Swapping side chains on a nanobody against an Rpn family protein

The target is an Rpn family recombination-promoting nuclease/putative transposase from Phaeodactylibacter sp., possibly just one domain of it. The site combines helices near the start of its chain with strand and loop residues further along.

Target sequence: MNINANKPHDEFFKAALGRKALAIAYLRAFLPKEIVHKLKLAELKLSNSSFITAKLKKVFSDIVYTCPYGDAEKEILLTFLLEHKSNPEKYPHLQLLRYQLEIWESHIQQNEPIKPVMPIVFYHGKKKWNQKPFEEYFALPDEGLRKYIPGFEYHLTDLSTL

Starting nanobody: QVKLEESGGGLVQAGRSLRLSCAASEHFSDIANMGWFRQAPGKERESVAVIIELFGYTSYADSVKGRFTISRDNAKKTLYLQMNSLKPEDTAVYYCAAKRIRNQNVASWGQGTQVTVSS

The two are predicted to dock like this:
């Protein structure tokens, strides 16, 4: 039953991506081949944890997977972030960095190594999400300051209109 | 760049049906999502229907729900829009669009096909 188009879409993708087989199919299809080649996808594991804070839950819900990576089989996190709003987030890098910090602080509190996090945003709003590099949000007065802007990328699945 | 070519547009009386076709230059295995969009004179382009085969997902604009059906035929490399119970308000240029799996920020667009619904 689809009373609100955005709400049924959120629930549909949350249920779909919570199924390991569909999550694996997505990762094989959508991530760079060199990364997929190193992921031990047969050992992909859904986490019961959510790292969405009170401030972030108006923007995202998350689905967290862990997966061994590379020959050393060190664990990384693959996080699906389901965007609730019908319009693109204005400063997505800030929200994603906050999310990753919550994960890393949790690792520290549990006396665990800080693990890499790959954020994958699912957006199904009405307006196109124009993904751009984080440094383009700054009006830099000088190129010498670029080194103080964190390097950061995320994967975007934009289901909206083009 | 996937190349897309729409066909099946034309002049049709209200209440009648049309089926639009969108032929793709390559197999759909590298395509993340596809859709039909339309632009009426003096209006912005709007989404009509979207399909994401990996998830078995389809979505429709409220104005066309129950009347239009999106589908694809992977063997023929063709996306379809079945438009039933057409209304004058459906008059627009209809565009097919697709996004590749590995480049979701860049869409490929067809040239468009005119649909005109007379009252």
């Amino acid at each position: 039953m689809n009373i609100n188009a955005n709400k049924p879409h959120d629930e549909f993708f949350k249920a779909a991506l919570g199924r390991k087989a569909l999550a694996i199919a997505y990762l094989r299809a959508f991530l760079p081949k060199e990364i997929v080649h190193k992921l031990k996808l047969a050992e992909l594991k859904l986490s019961n944890s959510s790292f969405i804070t009170a401030k972030l839950k108006k923007v995202f819900s998350d689905i967290v997977y862990t997966c061994p990576y590379g020959d050393a089989e060190k664990e990384i996190l693959l996080t699906f972030l389901l965007e609730h709003k019908s319009n693109p987030e204005k400063y997505p890098h800030l929200q994603l960095l906050r999310y990753q910090l919550e994960i890393w602080e949790s690792h520290i509190q549990q006396n665990e190594p800080i693990k890499p996090v790959m954020p994958i945003v699912f957006y199904h709003g009405k307006k196109k999400w124009n993904q751009k590099p984080f440094e383009e949000y700054f009006a830099l007065p000088d190129e010498g300051l670029r080194k103080y802007i964190p390097g950061f990328e995320y994967h975007l699945t934009d289901l909206s209109t083009l | 760049q996937v190349k897309l070519e729409e066909s099946g547009g034309g002049l049709v009386q209200a209440g009648r049906s049309l089926r639009l076709s969108c032929a793709a230059s390559e197999h759909f295995s590298d395509i993340a999502n596809m859709g039909w969009f339309r632009q009426a004179p003096g209006k912005e382009r709007e989404s009509v229907a979207v399909i994401i085969e990996l998830f078995g997902y389809t979505s429709y604009a409220d104005s066309v729900k129950g009347r239009f059906t999106i589908s694809r035929d992977n063997a023929k490399k063709t996306l379809y829009l079945q438009m039933n119970s057409l209304k004058p308000e459906d008059t627009a240029v209809y565009y097919c669009a697709a996004k590749r799996i590995r480049n979701q920020n860049v869409a490929s667009w067809g040239q468009g096909t005119q649909v005109t619904v007379s009252s």

Residues are numbered sequentially along each chain, without an antibody numbering scheme. Every structure here is computed, and every binding outcome is inferred from those structures rather than measured. Each trial modifies the current lead, the best design so far, and is compared with it.

1. Would p.Ser59Gln, p.Ile101Leu and p.Arg102Met tighten or loosen the grip on the target? Prediction: loosen it. In the starting binder, Ser59 grazes target His9, Ile101 rests against target Ala29 and Phe30, and Arg102 hydrogen-bonds to the target's Leu31 backbone. Methionine cannot make that side-chain bond, but the variant's placement is too uncertain to identify a cause. The starting design stays.

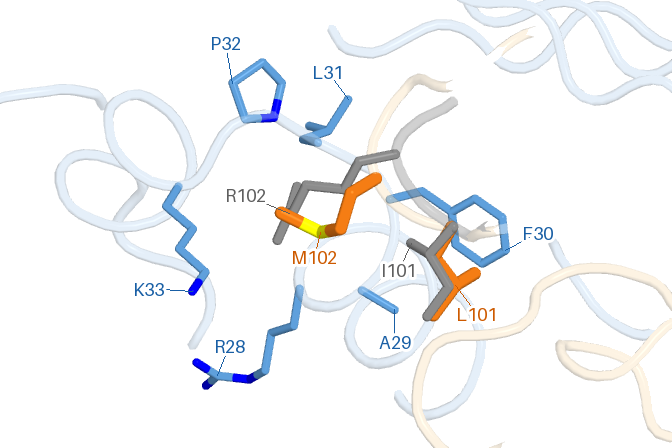
p.Arg102Met and p.Ile101Leu, overlaid on the earlier pose near target Ala29, Phe30 and Leu31, with old side chains gray, new ones orange and target residues blue. Throughout, dashed lines are the polar contacts of just the one model drawn; some don't hold up in repeat predictions, and the text doesn't count them.

2. Are p.Asn33Lys, p.Gln104Leu and p.Asn105Ser swaps I'd regret ordering? Prediction: no, binding improves greatly. In CDR1, Asn33 only brushes target Leu159, whereas the longer Lys33 hydrogen-bonds to the backbone of target Leu159 and Ser160 and lies against Leu162. In CDR3, position 104 trades a bond to the target's Asp158 backbone for contact with Phe30, Thr157 and Leu159, a mostly greasy patch that plausibly suits leucine. Position 105 stays peripheral. All three enter the current lead and share the credit.

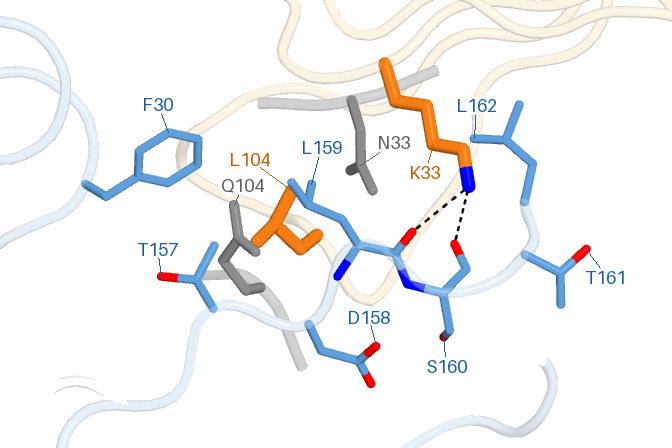
p.Gln104Leu and p.Asn33Lys with target Phe30 and Thr157 through Leu162.

3. Do p.Leu54Asp, p.Tyr57Trp and p.Arg102Met weaken or strengthen the grip? Prediction: they weaken it sharply. In CDR2, the current lead's Leu54 meets target Ala25, Tyr26 and Phe30, while Tyr57 meets His9, Phe12 and Phe13. The variant cannot be placed reliably. Burying aspartate's charge could be costly, as could tryptophan's bulk or losing Arg102's bonds.

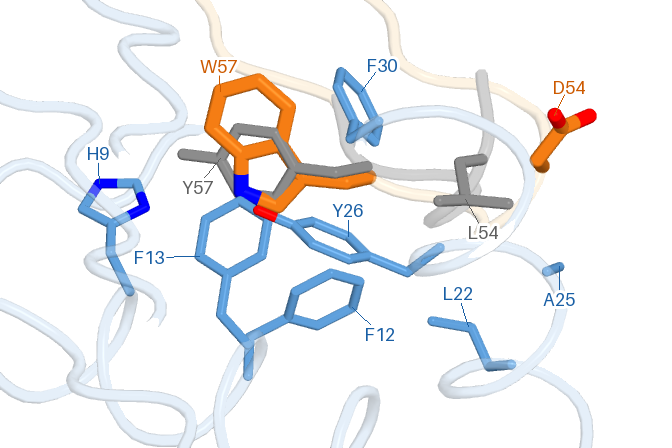
p.Tyr57Trp and p.Leu54Asp, overlaid on the earlier pose near target His9, Phe12, Phe13 and Tyr26.

4. Would p.Lys99Gly and p.Leu104Ile tighten or loosen the hold? Prediction: loosen it considerably. Glycine gives up Lys99's contact with target Leu162. Ile104 meets target Asp158 instead of Phe30, Thr157 and Leu159, suggesting that side-chain shape matters as well as greasiness. Binder Ile52 also loses target Phe13.

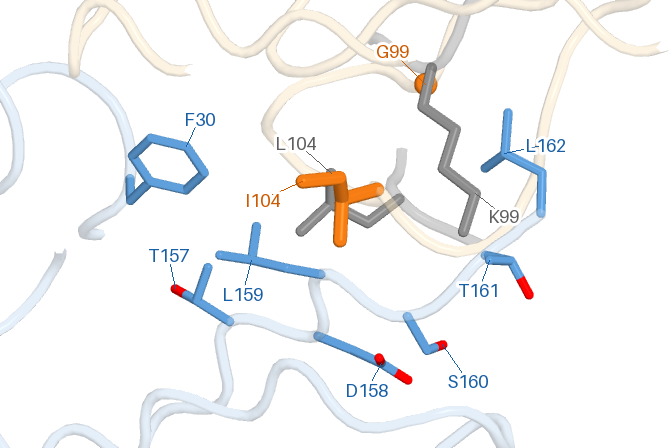
p.Leu104Ile and p.Lys99Gly with target Phe30, Asp158, Leu159 and Leu162.

5. Would I regret ordering p.Ala32Ser, p.Ile52Phe and p.Arg102Tyr? Prediction: probably, as binding gets much worse. In the current lead, Ala32 touches target Phe30, and Ile52 sits between target Phe13 and Leu159. A phenyl ring may not fit there, though the variant has no dependable pose to check.

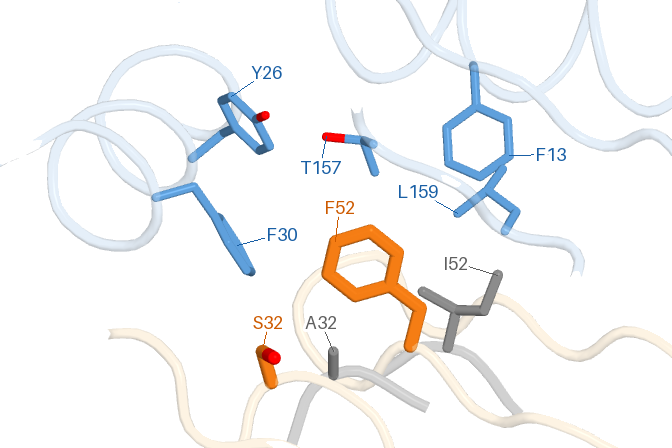
p.Ile52Phe and p.Ala32Ser with target Phe13, Phe30 and Leu159.

6. Is the grip weaker or stronger with p.Phe55Gln and p.Ser59Glu? Prediction: far weaker. Binder Phe55 nestles among target Phe13, Ala16, Leu17, Leu22, Tyr26 and Phe122, while Ser59 only skims the target. The variant's pose is unresolved, but polar glutamine seems a poor substitute in that hydrophobic pocket.

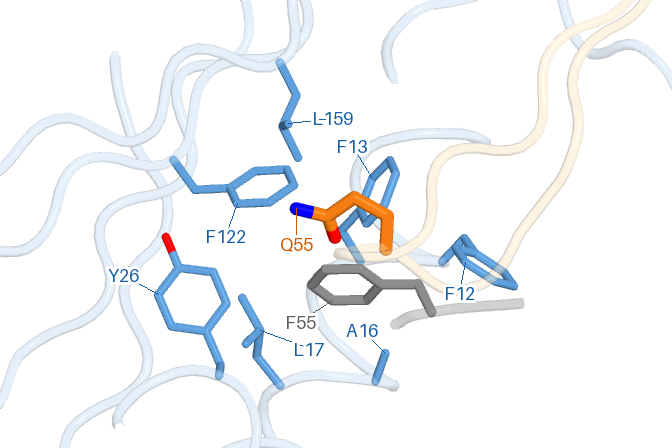
p.Phe55Gln, overlaid on the earlier pose among target Phe13, Leu17, Tyr26 and Phe122.

7. Would p.Leu54Ile, p.Tyr57Phe and p.Arg102Pro tighten or loosen things? Prediction: loosen them a lot. Ile54 loses target Tyr26. Phe57 keeps tyrosine's neighbors but lacks the hydroxyl that bonded to target His9. Pro102 drops the bonds to the target's Ala29 and Leu31 backbone, and binder Leu104 loses target Leu159. These losses may add up.

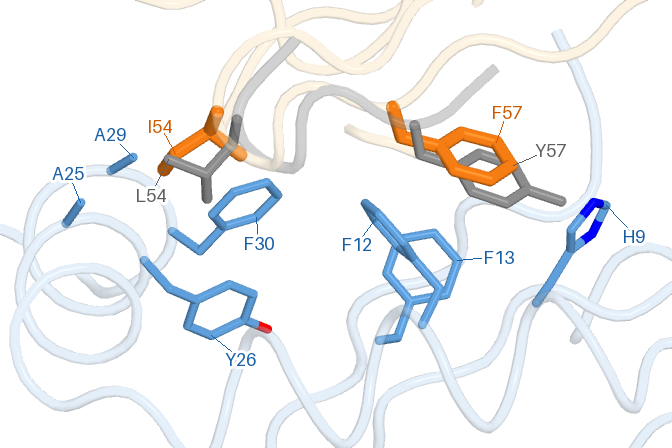
p.Leu54Ile and p.Tyr57Phe with target His9, Phe12, Phe13 and Tyr26.

8. Are p.Tyr57Ser, p.Ile101Phe and p.Ser105Asn an order I'd regret? Prediction: probably, since binding falls steeply. No trustworthy pose emerges. Serine is likely too small to cover target His9, Phe12 and Phe13 as Tyr57 does, and the binder's new Phe101 may crowd target Ala29 and Phe30.

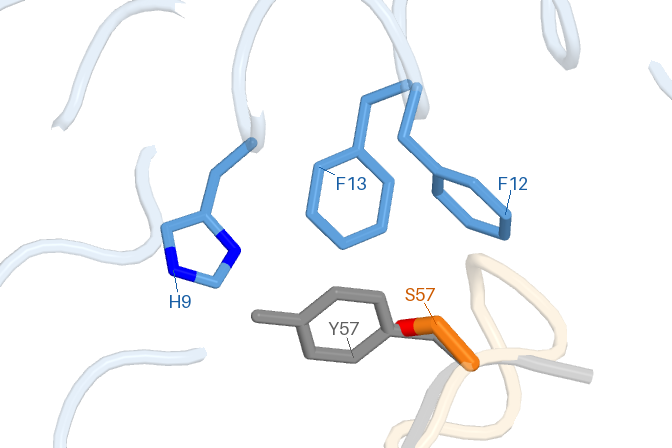
p.Tyr57Ser, overlaid on the earlier pose beside target His9, Phe12 and Phe13.

9. Do p.Asn103Asp and p.Ala107Val weaken or strengthen the grip? Prediction: they strengthen it. Position 103 has no stable target contact either way, and Val107 only brushes target Thr161 and Leu162, where alanine sat against Leu162. Binder Lys33 shifts a backbone bond from target Ser160 to Leu162, Lys99 gains one to Asp158, and Trp109 loses Leu162. These contacts do not clearly explain the gain. Both swaps join the current lead.

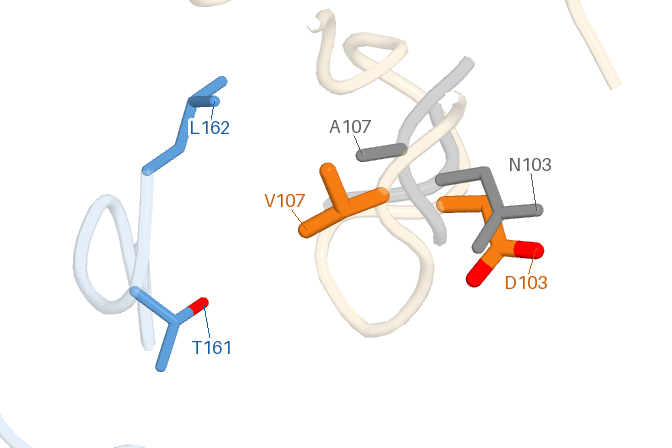
p.Ala107Val and p.Asn103Asp with target Thr161 and Leu162.

10. Would p.Gly56Pro, p.Leu104Phe and p.Val107Ala tighten or loosen the grip? Prediction: loosen it markedly. Binder Gly56 lies between Phe55 and Tyr57, where proline could distort the loop. Phenylalanine may also overfill Leu104's spot along target Thr157, Asp158 and Leu159. With the pose uncertain, both remain guesses.

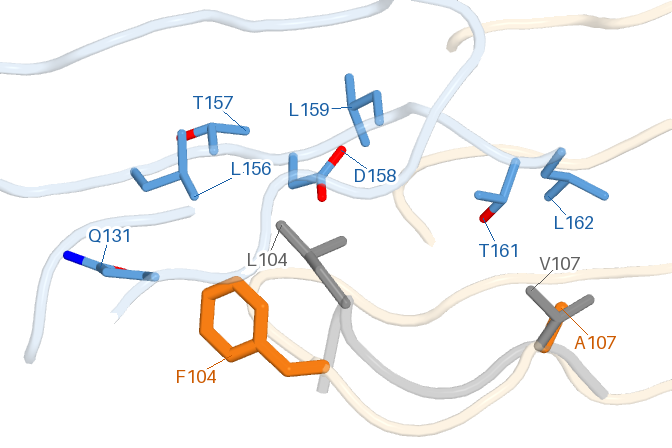
p.Leu104Phe and p.Val107Ala, overlaid on the earlier pose near target Thr157, Leu159 and Leu162.

11. Would I regret p.Lys33Arg, p.Leu104Gln and p.Val107Ala? Prediction: probably, with much poorer binding. Arg33 bonds to the target's Asp158 backbone instead of Leu159 and Leu162, while binder Lys99 loses its bonds to Asp158 and Ser160. Gln104 leaves the Thr157 to Leu159 stretch for Phe30, which binder Ile101 no longer touches. Binder Ala97 and Ala107 settle against target Leu162, apparently without compensating.

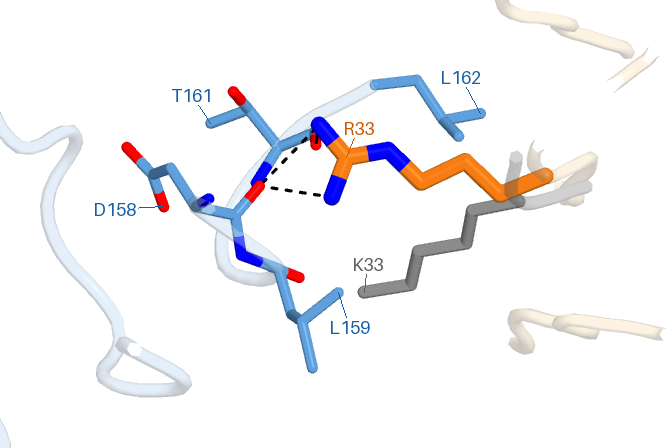
p.Lys33Arg with target Asp158, Leu159 and Leu162.

12. Do p.Leu54Phe, p.Phe55Ile and p.Arg102Ile make the hold weaker or stronger? Prediction: much weaker. Ile55 reaches only target Phe12 and Phe13, abandoning Ala16, Leu17, Leu22, Tyr26 and Phe122, so hydrophobicity alone seems insufficient. Binder Phe54 loses target Phe30. Ile102 removes a like-charge pairing with the target's Lys33, but also arginine's backbone bonds.

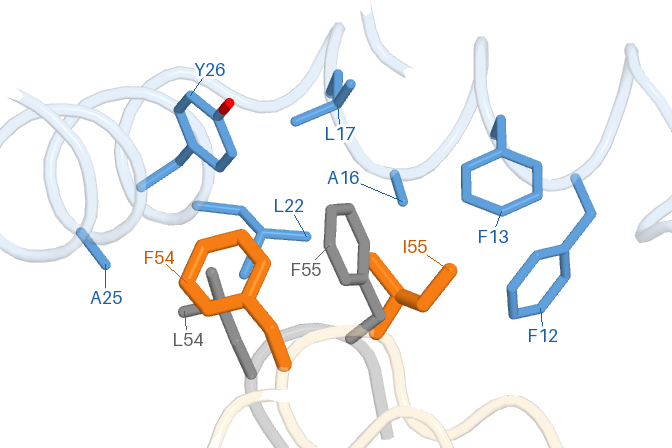
p.Phe55Ile and p.Leu54Phe with target Phe12, Phe13, Leu17, Leu22 and Tyr26.

13. Would p.Glu53Leu, p.Lys99Ile and p.Ser105Arg tighten or loosen the grip? Prediction: tighten it. Ile99 exchanges lysine's backbone bonds for contact with target Leu159 alongside Leu162, a plausible hydrophobic match. Position 53 still has no lasting contact, and Arg105 just grazes target Thr161. Elsewhere, binder Ile52 gains target His124, Ala97 gains Leu162, and Leu104's backbone bonds to Thr161, although binder Leu54 loses Phe30 and Arg102 loses its bonds to Arg28 and Ala29. The trio enters the current lead, with no swap individually credited.

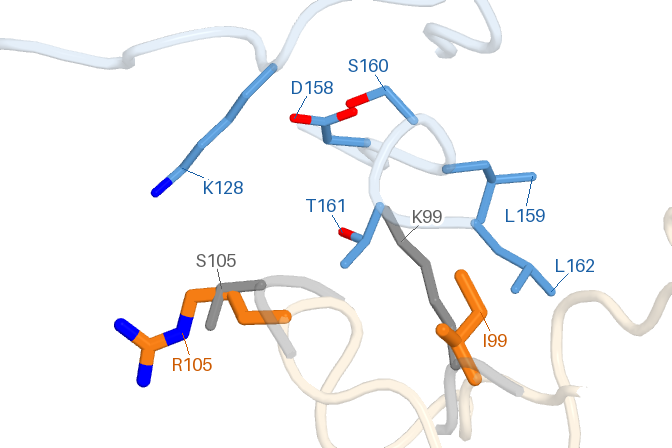
p.Lys99Ile and p.Ser105Arg with target Lys128 and Asp158 through Leu162.

14. Are p.Ala32Met and p.Ile101Leu swaps I'd regret? Prediction: probably, as binding drops heavily. Met32 adds target Leu159 to its Phe30 contact, and Leu101 retains Ala29 and Phe30. However, binder Ile52, Ala97 and Ile99 lose target His124, Leu162 and Leu159, respectively. Methionine's bulk may displace its neighbors.

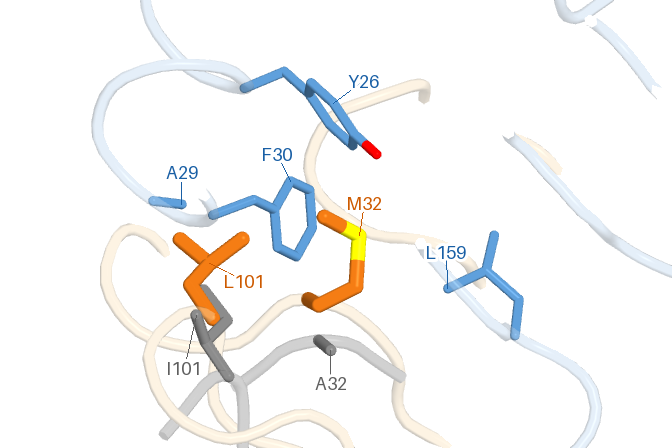
p.Ile101Leu and p.Ala32Met with target Ala29, Phe30 and Leu159.

15. Do p.Ile52Ser and p.Ile101Met weaken or strengthen the grip? Prediction: they weaken it greatly. Binder Ile52 bridges target Phe13, His124 and Leu159, a space that small, polar serine probably leaves unfilled. The variant lacks a credible pose, and Met101 may contribute too.

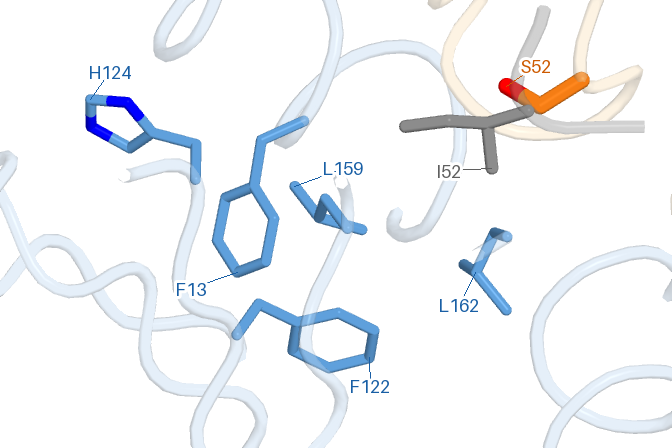
p.Ile52Ser with target Phe13, His124 and Leu159.

16. Would p.Lys33His, p.Tyr57Ile and p.Ala97Trp tighten or loosen the hold? Prediction: loosen it substantially. The variant's placement is doubtful. Histidine lacks Lys33's reach toward the target backbone, isoleucine removes the ring facing target Phe12 and Phe13, and tryptophan may crowd target Leu162.

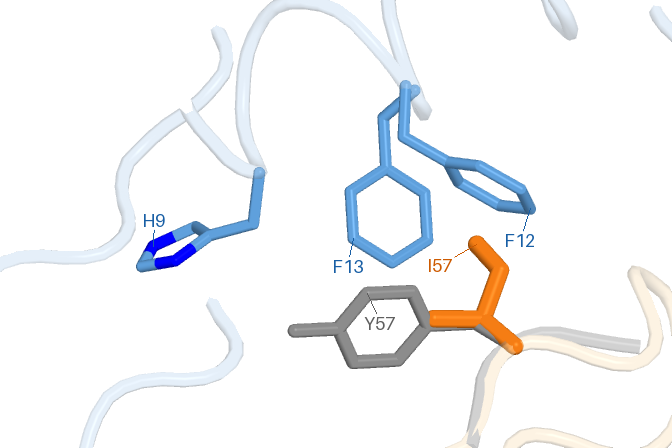
p.Tyr57Ile, overlaid on the earlier pose beside target His9, Phe12 and Phe13.

17. Would I regret ordering p.Leu54Ser, p.Ile99Lys and p.Ile101Leu? Prediction: probably, because binding is far worse. No pose is convincing. Lys99 is compatible with earlier leads, so suspicion falls more on Leu101 and on Ser54, which shrinks the side chain facing target Leu22, Ala25 and Tyr26.

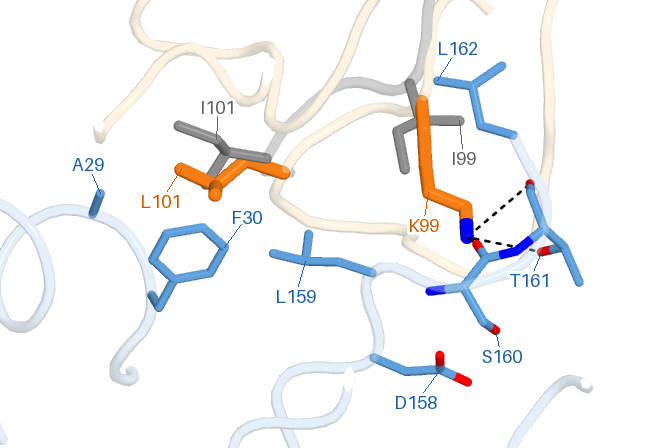
p.Ile99Lys and p.Ile101Leu with target Ala29, Phe30, Leu159 and Leu162.

The best design comes from trial 13. It has a confidently modelled interface and is predicted to bind far better than the start, carrying p.Asn33Lys, p.Glu53Leu, p.Lys99Ile, p.Asn103Asp, p.Gln104Leu, p.Asn105Arg and p.Ala107Val.

Final nanobody: QVKLEESGGGLVQAGRSLRLSCAASEHFSDIAKMGWFRQAPGKERESVAVIILLFGYTSYADSVKGRFTISRDNAKKTLYLQMNSLKPEDTAVYYCAAIRIRDLRVVSWGQGTQVTVSS

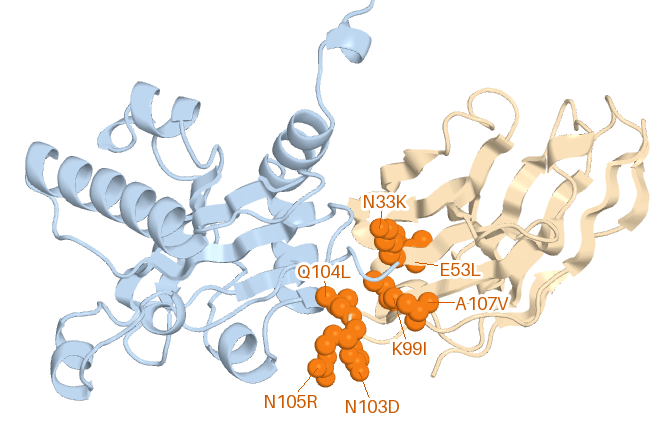
The final complex, with the target pale blue, the binder pale orange and side chains that differ from the start as orange spheres.

So what does this target want? At its helices, the predictions favor a closely fitted hydrophobic surface: binder Phe55 in the pocket around target Phe13, Leu17 and Tyr26, flanked by aliphatic Ile52 and Leu54 and aromatic Tyr57, with small Ala32 and branched Ile101 against target Phe30. Along target Thr157 to Leu162, they favor the binder's long Lys33 donating hydrogen bonds to the backbone, with nonpolar Phe37, Ala97, Ile99, Leu104 and Val107 around it.

Swaps always come in groups here, so advice on any one position is an inference. Still, the predictions argue against polar replacements at binder positions 52, 54 and 55, removing the ring at 57, and adding bulk at 32, 97 or 104. They also favor keeping Arg102, and caution against assuming that leucine and isoleucine are interchangeable.